# Swap by swap: a nanobody against a Bowmanella DUF3299 protein

The target is a DUF3299 domain-containing protein from Bowmanella.

Target sequence: MADDFRTIEWEALLPEQDQKAFDEAPPINHSDDPFAVPQADQQEADSIQQQIDEIKRQRLNAALVSTRIRSEFDKQSLRLAGFVVPLEYHADNSVQSAFLVPYFGACIHMPPPPPNQIIYLQFPPGYKVNDIYQAYWLSGILSTQLTENEVATAAYSMQVQALSPYDQ

Starting nanobody, numbered sequentially along the chain: QLQLVESGGGLVQAGGSMRLSCAASRNIFILLWGWHRQAPGKQRELVAKIEKDEPDYADSVKGRFTISRDNTKNTVYLQMNSLKVEDTAVYYCAAILWISRKPYWGQGTQVTVSS

Predicted starting complex, target first:
């Protein structure tokens, strides 16, 4: 029982409303200075297409920051693969807390995962993440507890019970 | 708290060279590093940026400045050669975390180029 973790994909954690918003997303515009404060998108489409794209952009913007969860995953023994973003360490330099994310930074133009596609990981002492560029299987008890800090917001959390390199 | 710590600034004569360093306070993936500068009375301007191993430079520094990164040390560098009095400014390193896209800024280091 305790060693029997159900494998899920990241999309399983994404509520239907948010999935639809990503599926229908319009193109995004980019600033010339990636460090600049975000500015409103520039649009040159006709009036009808402009209205459609604005509605879809509003839905996309909501989904990109969404903390909506699927409550059926609360307190479930699950595993999924992702990349580990360490946050805090125990005194023995093993990882204490981290975020798990579904993909590793492709480029500046790819949006980061929304909060309901990020899991806050809590580790007992002894787990090490020596290579942050490697994917890992993370297994443990998932909950719908929200965590927010300076790095990110995660709509789910996990009490980690196993960590292994992703073998492909 | 994630902090960016610059080092290497100071006084140098025109035509000289200087290397700036900036290190992140923890082992975290930095999607994009940048160097900005702000001269007295002027707005902060982008000098150089690097995404993965692809650098990009402002026209005013092309051929004189080189940005590089060492992911094993979570550090970005700016090698500044053939320095001019016009390069005098406070230099800031900047970083964008892929996960949040929130820009983080160092506290800045003064570079002074004397004639």
């Amino acid at each position: 029982m305790a060693d029997d973790f159900r494998t899920i994909e990241w999309e399983a954690l994404l509520p239907e409303q948010d999935q639809k918003a990503f599926d229908e997303a319009p193109p995004i515009n980019h600033s010339d200075d990636p460090f600049a404060v975000p500015q409103a998108d520039q649009q040159e489409a006709d009036s009808i297409q402009q209205q459609i794209d604005e509605i879809k952009r509003q839905r996309l913007n909501a989904a990109l920051v969404s903390t909506r969860i699927r409550s059926e995953f609360d307190k479930q023994s699950l595993r999924l693969a992702g990349f580990v973003v360490p946050l805090e360490y125990h005194a023995d330099n093993s990882v204490q807390s981290a975020f798990l994310v579904p993909y590793f930074g492709a480029c500046i133009h790819m949006p980061p995962p929304p909060p309901n596609q990020i899991i806050y990981l809590q580790f007992p002492p002894g787990y090490k993440v020596n290579d942050i560029y490697q994917a890992y299987w993370l297994s443990g008890i998932l909950s719908t507890q929200l965590t927010e800090n300076e790095v990110a917001t995660a709509a789910y959390s996990m009490q980690v019970q196993a960590l292994s390199p992703y073998d492909q | 708290q994630l902090q960016l710590v610059e080092s290497g600034g100071g006084l140098v004569q025109a035509g000289g060279s200087m290397r700036l360093s900036c290190a992140a306070s923890r082992n975290i993936f930095i999607l994009l590093w940048g160097w900005h500068r702000q001269a007295p009375g002027k707005q902060r301007e982008l000098v150089a940026k690097i995404e993965k191993d692809e650098p990009d430079y402002a026209d005013s520094v092309k051929g004189r400045f080189t940005i590089s990164r060492d992911n094993t040390k979570n550090t970005v560098y700016l090698q500044m050669n053939s320095l001019k009095v016009e390069d005098t400014a406070v230099y800031y390193c900047a970083a964008i975390l892929w996960i949040s896209r929130k820009p983080y800024w160092g506290q800045g280091t003064q570079v002074t180029v004397s004639s």

All structures and outcomes here are computed predictions, not experimental measurements.

## Round 1: p.Glu51Tyr/p.Trp98Ser

With p.Glu51Tyr/p.Trp98Ser, predicted affinity falls below that of the starting nanobody, our initial baseline. The binder's CDR2 loop trades an acid for an aromatic ring, while CDR3 trades a bulky ring system for a small hydroxyl group. Neither design can be placed reliably on the target, so contacts cannot explain the drop.

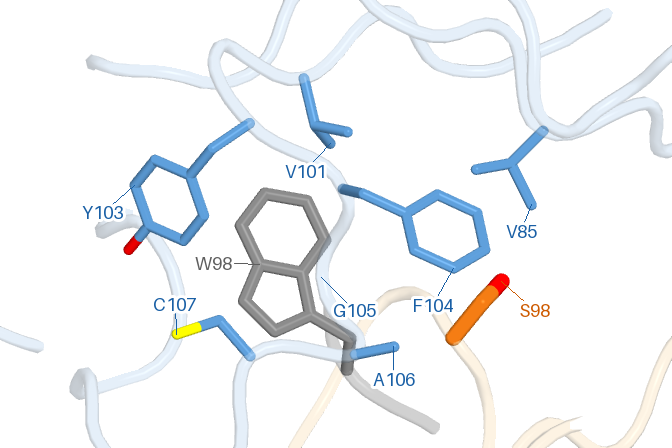
The p.Trp98Ser swap, with the old side chain in gray, the new one in orange and target residues, including Val85, Val101 and Phe104, in blue. In every panel, a dashed line is a polar contact in that particular model; the discussion ignores those that don't recur across predictions.

## Round 2: p.Asn27Phe/p.Arg101Gln/p.Pro103Ile

The combination p.Asn27Phe/p.Arg101Gln/p.Pro103Ile ranks lower than the baseline. It adds an aromatic group to CDR1 and takes a positive charge and a rigid proline out of CDR3. The binding mode stays uncertain, and no one swap can be blamed.

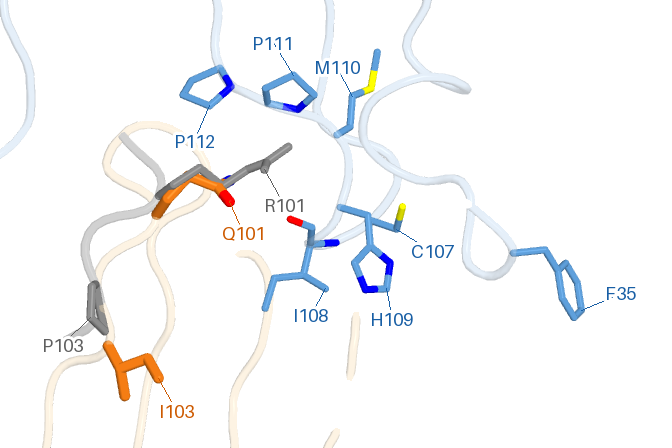
The p.Arg101Gln/p.Pro103Ile swaps, shown with target Phe35 and Cys107 through Pro112.

## Round 3: p.Leu31Tyr/p.Leu32Met/p.Lys52Gly

Predicted affinity decreases with p.Leu31Tyr/p.Leu32Met/p.Lys52Gly. Two CDR1 leucines become an aromatic residue and a flexible thioether, and CDR2 loses a long, charged side chain. There is again no dependable model of the complex to say why.

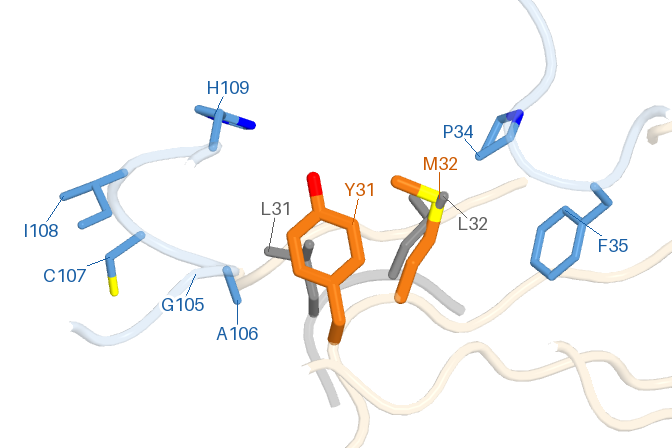
The p.Leu31Tyr/p.Leu32Met swaps, with target Pro34, Phe35 and Gly105 through His109.

## Round 4: p.Trp98Met

On its own, p.Trp98Met ranks lower. Methionine keeps this CDR3 position hydrophobic while making it slimmer and more flexible, yet the nanobody still finds no clear orientation. Simply shedding the tryptophan's bulk appears insufficient.

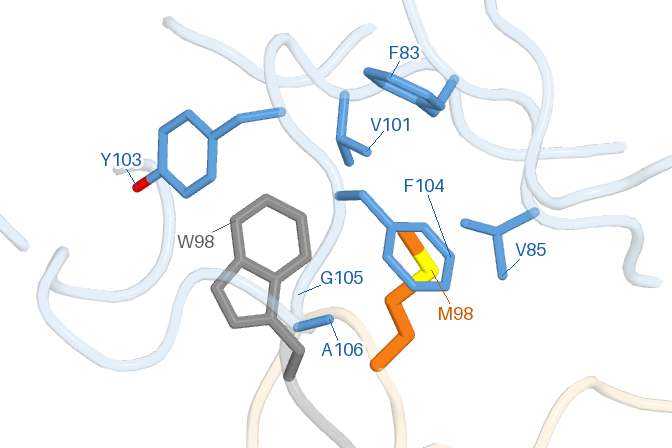
The p.Trp98Met swap among target residues including Phe83, Val85, Val101 and Tyr103.

## Round 5: p.Tyr104Arg

For p.Tyr104Arg, predicted affinity is lower. An aromatic residue at the end of CDR3 becomes positively charged, but neither side chain has a partner that can be assigned with confidence. The starting sequence remains the baseline.

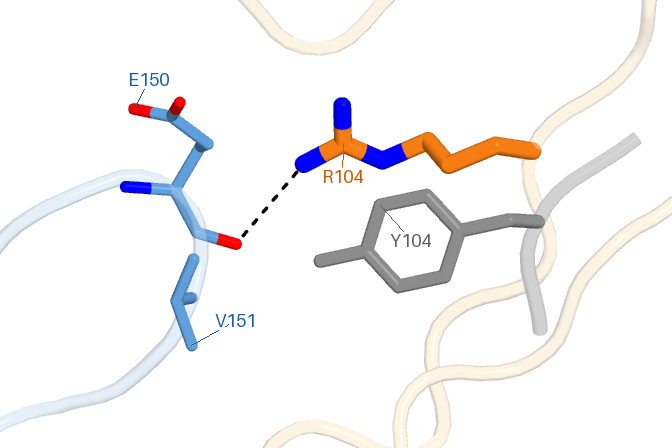
The p.Tyr104Arg swap, with target Glu150 and Val151.

## Round 6: p.Leu31Ala/p.Leu32Tyr/p.Trp98Pro

With p.Leu31Ala/p.Leu32Tyr/p.Trp98Pro, predicted affinity rises sharply, and all three swaps enter the baseline. The nanobody now takes up a defined position. In CDR1, Ala31 rests against target Ala106, and Tyr32 lies against target Pro34, Phe35 and Ile108. In CDR3, Pro98 meets Val85 on a target strand.

Proline offers a compact nonpolar surface and restricts the backbone, so it may hold CDR3 in a shape that suits this hydrophobic site. This round alone cannot divide the credit among the swaps.

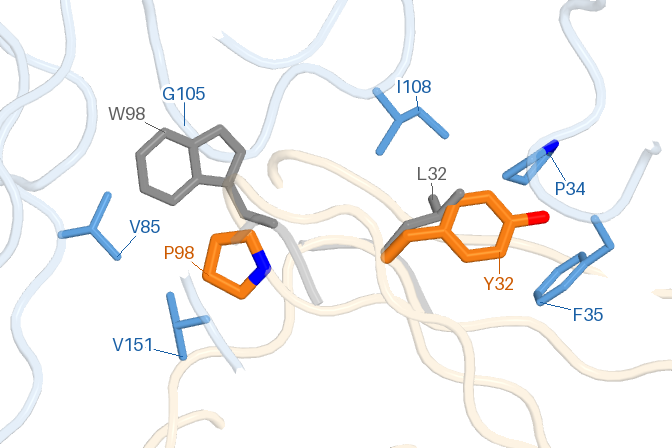
The p.Leu32Tyr/p.Trp98Pro swaps, with the old binder laid onto the new pose, near target Pro34, Phe35, Val85 and Ile108.

## Round 7: p.Ile28Phe/p.Ala31Trp/p.Glu51Tyr

The variant p.Ile28Phe/p.Ala31Trp/p.Glu51Tyr ranks far lower. In the baseline, CDR1 residues Ile28 and Ala31 touch target Val151 and Ala106, respectively, while Glu51 in CDR2 leans on target Ile108 and hydrogen-bonds to target His109. With three larger aromatics in their place, the defined binding mode disappears. Crowding is a plausible cause, as is the loss of that hydrogen bond.

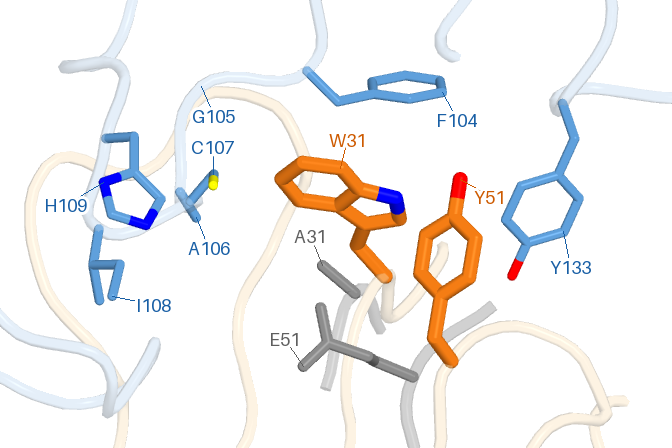
The p.Ala31Trp/p.Glu51Tyr swaps, with target Phe104 through His109 and Tyr133.

## Round 8: p.Glu51Phe/p.Leu97Met/p.Pro98Trp

After p.Glu51Phe/p.Leu97Met/p.Pro98Trp, predicted affinity falls steeply. Phenylalanine cannot supply Glu51's side-chain hydrogen bond to target His109. In CDR3, the swaps replace Leu97, which sits against target Glu150 and Val151, and Pro98, which sits against target Val85. The nanobody can no longer be placed reliably. The return of tryptophan is a natural suspect, though it does not come alone.

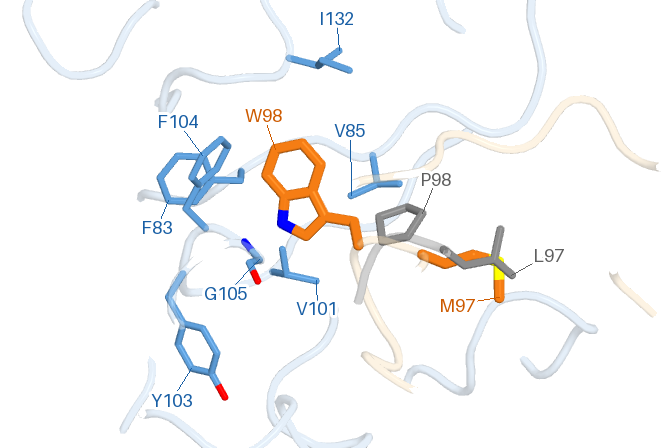
The p.Leu97Met/p.Pro98Trp swaps, with target residues including Val85, Val101, Phe104 and Ile132.

## Round 9: p.Lys52Arg

The swap p.Lys52Arg leaves predicted affinity about the same, and the baseline keeps its lysine. Both versions of this CDR2 residue lie against target Tyr133, suggesting that either long, positive side chain serves beside that ring.

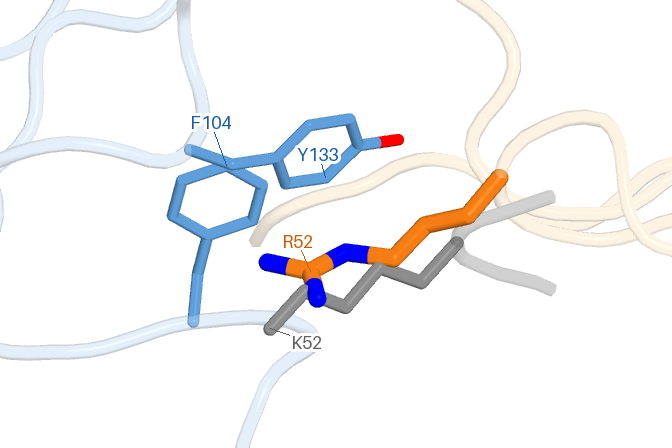
The p.Lys52Arg swap, with target Phe104 and Tyr133.

## Round 10: p.Phe29Leu/p.Ser100Phe/p.Arg101Ile

With p.Phe29Leu/p.Ser100Phe/p.Arg101Ile, predicted affinity is much lower. The baseline's Phe29, in CDR1, contacts target Ala106 and Ile132. In CDR3, Ser100 hydrogen-bonds to the backbone of target Glu150 and Val151, and Arg101 to that of target Cys107, Ile108 and Met110.

The variant has no trustworthy docked position. Exposed loop backbone favors polar partners, so two greasy replacements in CDR3 may leave it unsatisfied. The smaller side chain at binder position 29 could also contribute.

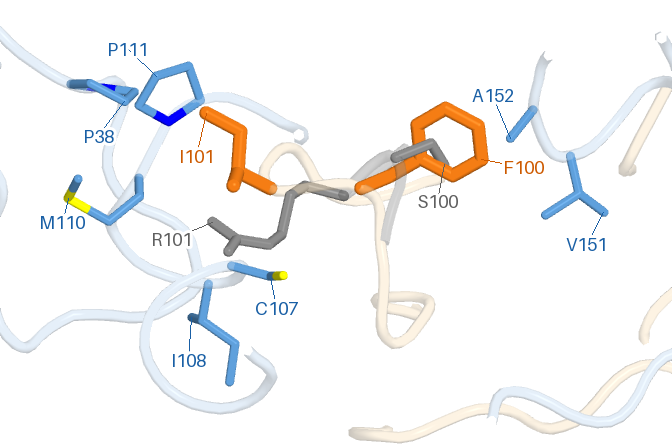
The p.Ser100Phe/p.Arg101Ile swaps, with target residues including Cys107, Ile108, Met110 and Val151.

## Round 11: p.Ala31Leu/p.Tyr104Arg

The pair p.Ala31Leu/p.Tyr104Arg ranks higher and is carried forward. Leu31 keeps the contact with target Ala106 and also reaches target Tyr133. Where binder Tyr104 only grazes target Glu150, Arg104 forms a salt bridge with it.

Other contacts adjust. Framework Leu2 gains a backbone hydrogen bond to target Glu150, and binder Asn27 meets target Tyr89, while binder Phe29 and Glu51 let go of target Ala106 and Ile108, respectively. The same arginine ranks lower in round 5, so any benefit from it probably requires an already well-positioned CDR3.

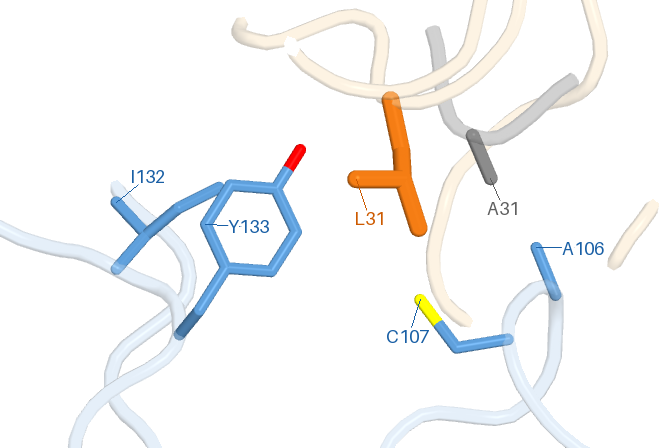
The p.Ala31Leu swap, with target Ala106, Cys107, Ile132 and Tyr133.

## Round 12: p.Pro98Leu

With p.Pro98Leu alone, predicted affinity decreases greatly. Pro98 touches target Val85, and leucine should be chemically suited to the same job, yet the whole binding mode becomes uncertain. This suggests that proline's compact shape or backbone constraint matters more than hydrophobicity. The baseline keeps it.

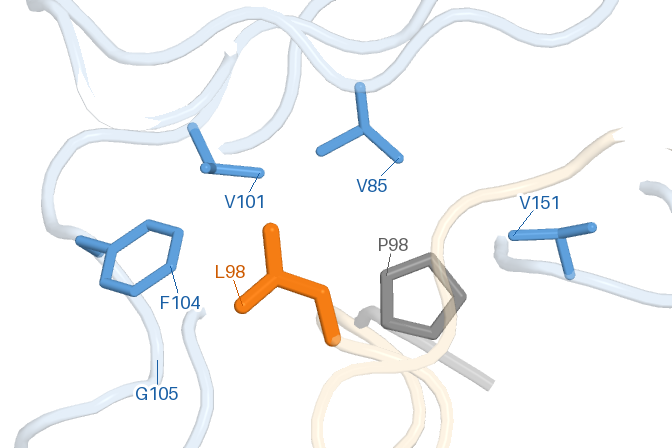
The p.Pro98Leu swap, with target residues including Val85, Val101 and Val151.

## Round 13: p.Tyr32Leu

Following p.Tyr32Leu, predicted affinity increases, and leucine joins the baseline. Although Tyr32 touches the target in round 6, it has no persistent contact by this stage, and neither does its replacement. Contacts therefore do not explain the gain, though an effect on CDR1's shape is possible.

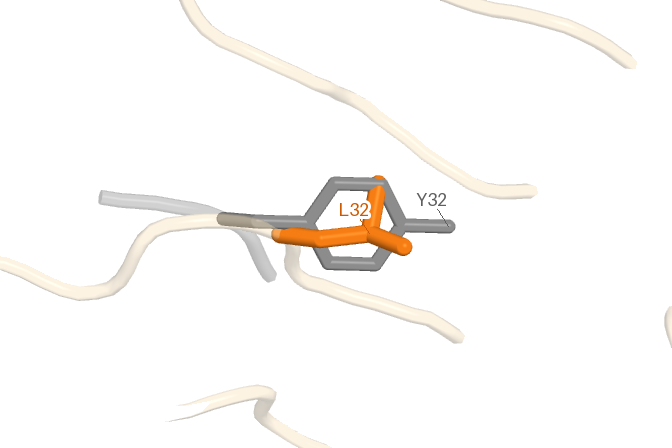
The p.Tyr32Leu swap, with no target residue near enough to be drawn.

## Round 14: p.Asn27Phe/p.Ser100Met

The variant p.Asn27Phe/p.Ser100Met ranks much lower and loses its clear placement. In the baseline, Asn27 lies against target Tyr89, and Ser100 hydrogen-bonds to the backbone of target Glu150 and Val151. Methionine is longer and lacks a hydroxyl. Together with round 10, this hints that binder position 100 needs to be small and polar, although neither round changes it alone.

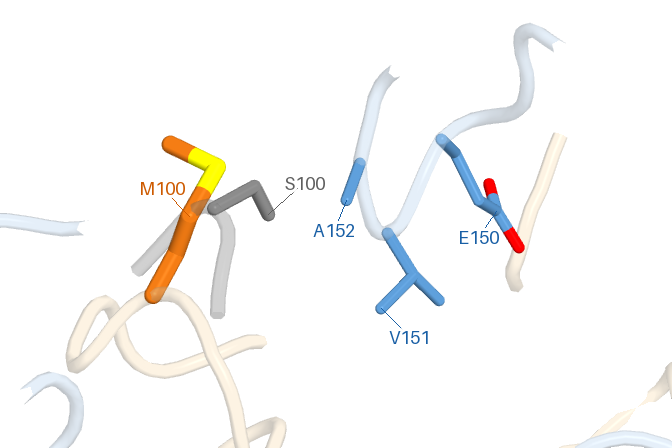
The p.Ser100Met swap, with target Glu150, Val151 and Ala152.

## Round 15: p.Lys52Gly/p.Ile99Tyr/p.Arg104Tyr

With p.Lys52Gly/p.Ile99Tyr/p.Arg104Tyr, predicted affinity falls a long way, and the baseline stands. Binder Ile99, in CDR3, nestles among target Val85, Phe99, Val101, Val151 and Ala152. Tyrosine instead lies against target Pro111 and Pro112, perhaps because it is too large for that hydrophobic pocket. Gly52 gives up the contact with target Tyr133, and Tyr104 the salt bridge to target Glu150.

The nanobody also shifts. Its Arg26 pairs with target Glu88, its Phe29 moves from target Phe104 and Tyr133 to target Pro86 and Leu87, and its Leu2 loses the hydrogen bond to target Glu150. The new contacts apparently fail to offset the losses.

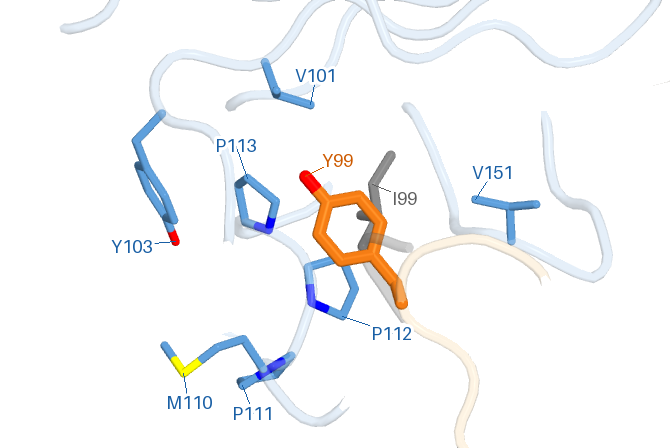
The p.Ile99Tyr swap, with target residues including Val101, Pro111, Pro112 and Val151.

## The top-ranked design

The best sequence is the one from round 13: QLQLVESGGGLVQAGGSMRLSCAASRNIFILLWGWHRQAPGKQRELVAKIEKDEPDYADSVKGRFTISRDNTKNTVYLQMNSLKVEDTAVYYCAAILPISRKPRWGQGTQVTVSS

Its predicted affinity is far higher than the start's, and its interface is modelled with moderate confidence. Because binder positions 31 and 32 are back to leucine, the net change is just p.Trp98Pro/p.Tyr104Arg. It differs from the low-ranking round 5 variant only by Pro98, which isolates that residue's importance.

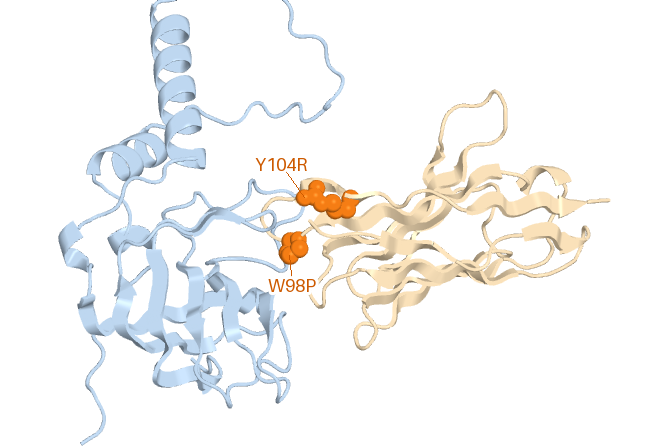
The whole final complex, with the target in pale blue, the binder in pale orange and side chains that differ from the start as orange spheres.

## What this target wants from a binder

The predictions favor an interface led by CDR3. The best-supported preference is proline at binder position 98, against target Val85. Next to it, they favor a branched aliphatic Ile99 in the target's hydrophobic pocket, a small polar Ser100 along the backbone of target Glu150 and Val151, and Arg101 as a hydrogen-bond donor to the backbone of target Met110. These three preferences are inferred from contacts and combined swaps.

Around that core, target Glu150 takes salt bridges from binder Arg26 and Arg104, a backbone hydrogen bond from binder Leu2 and packing from binder Leu97. In CDR1, Asn27 meets target Tyr89, aliphatic Ile28 meets target Leu87, and aromatic Phe29 sits among target Phe104, Ile132 and Tyr133. Lysine and arginine do about equally well at binder position 52, and leucine is preferred to tyrosine at 32.

Above all, the predictions disfavor replacing Pro98. More tentatively, they argue against bulky residues at binder positions 99 and 100, aromatics at 27 and 51, and removing the arginine at 101.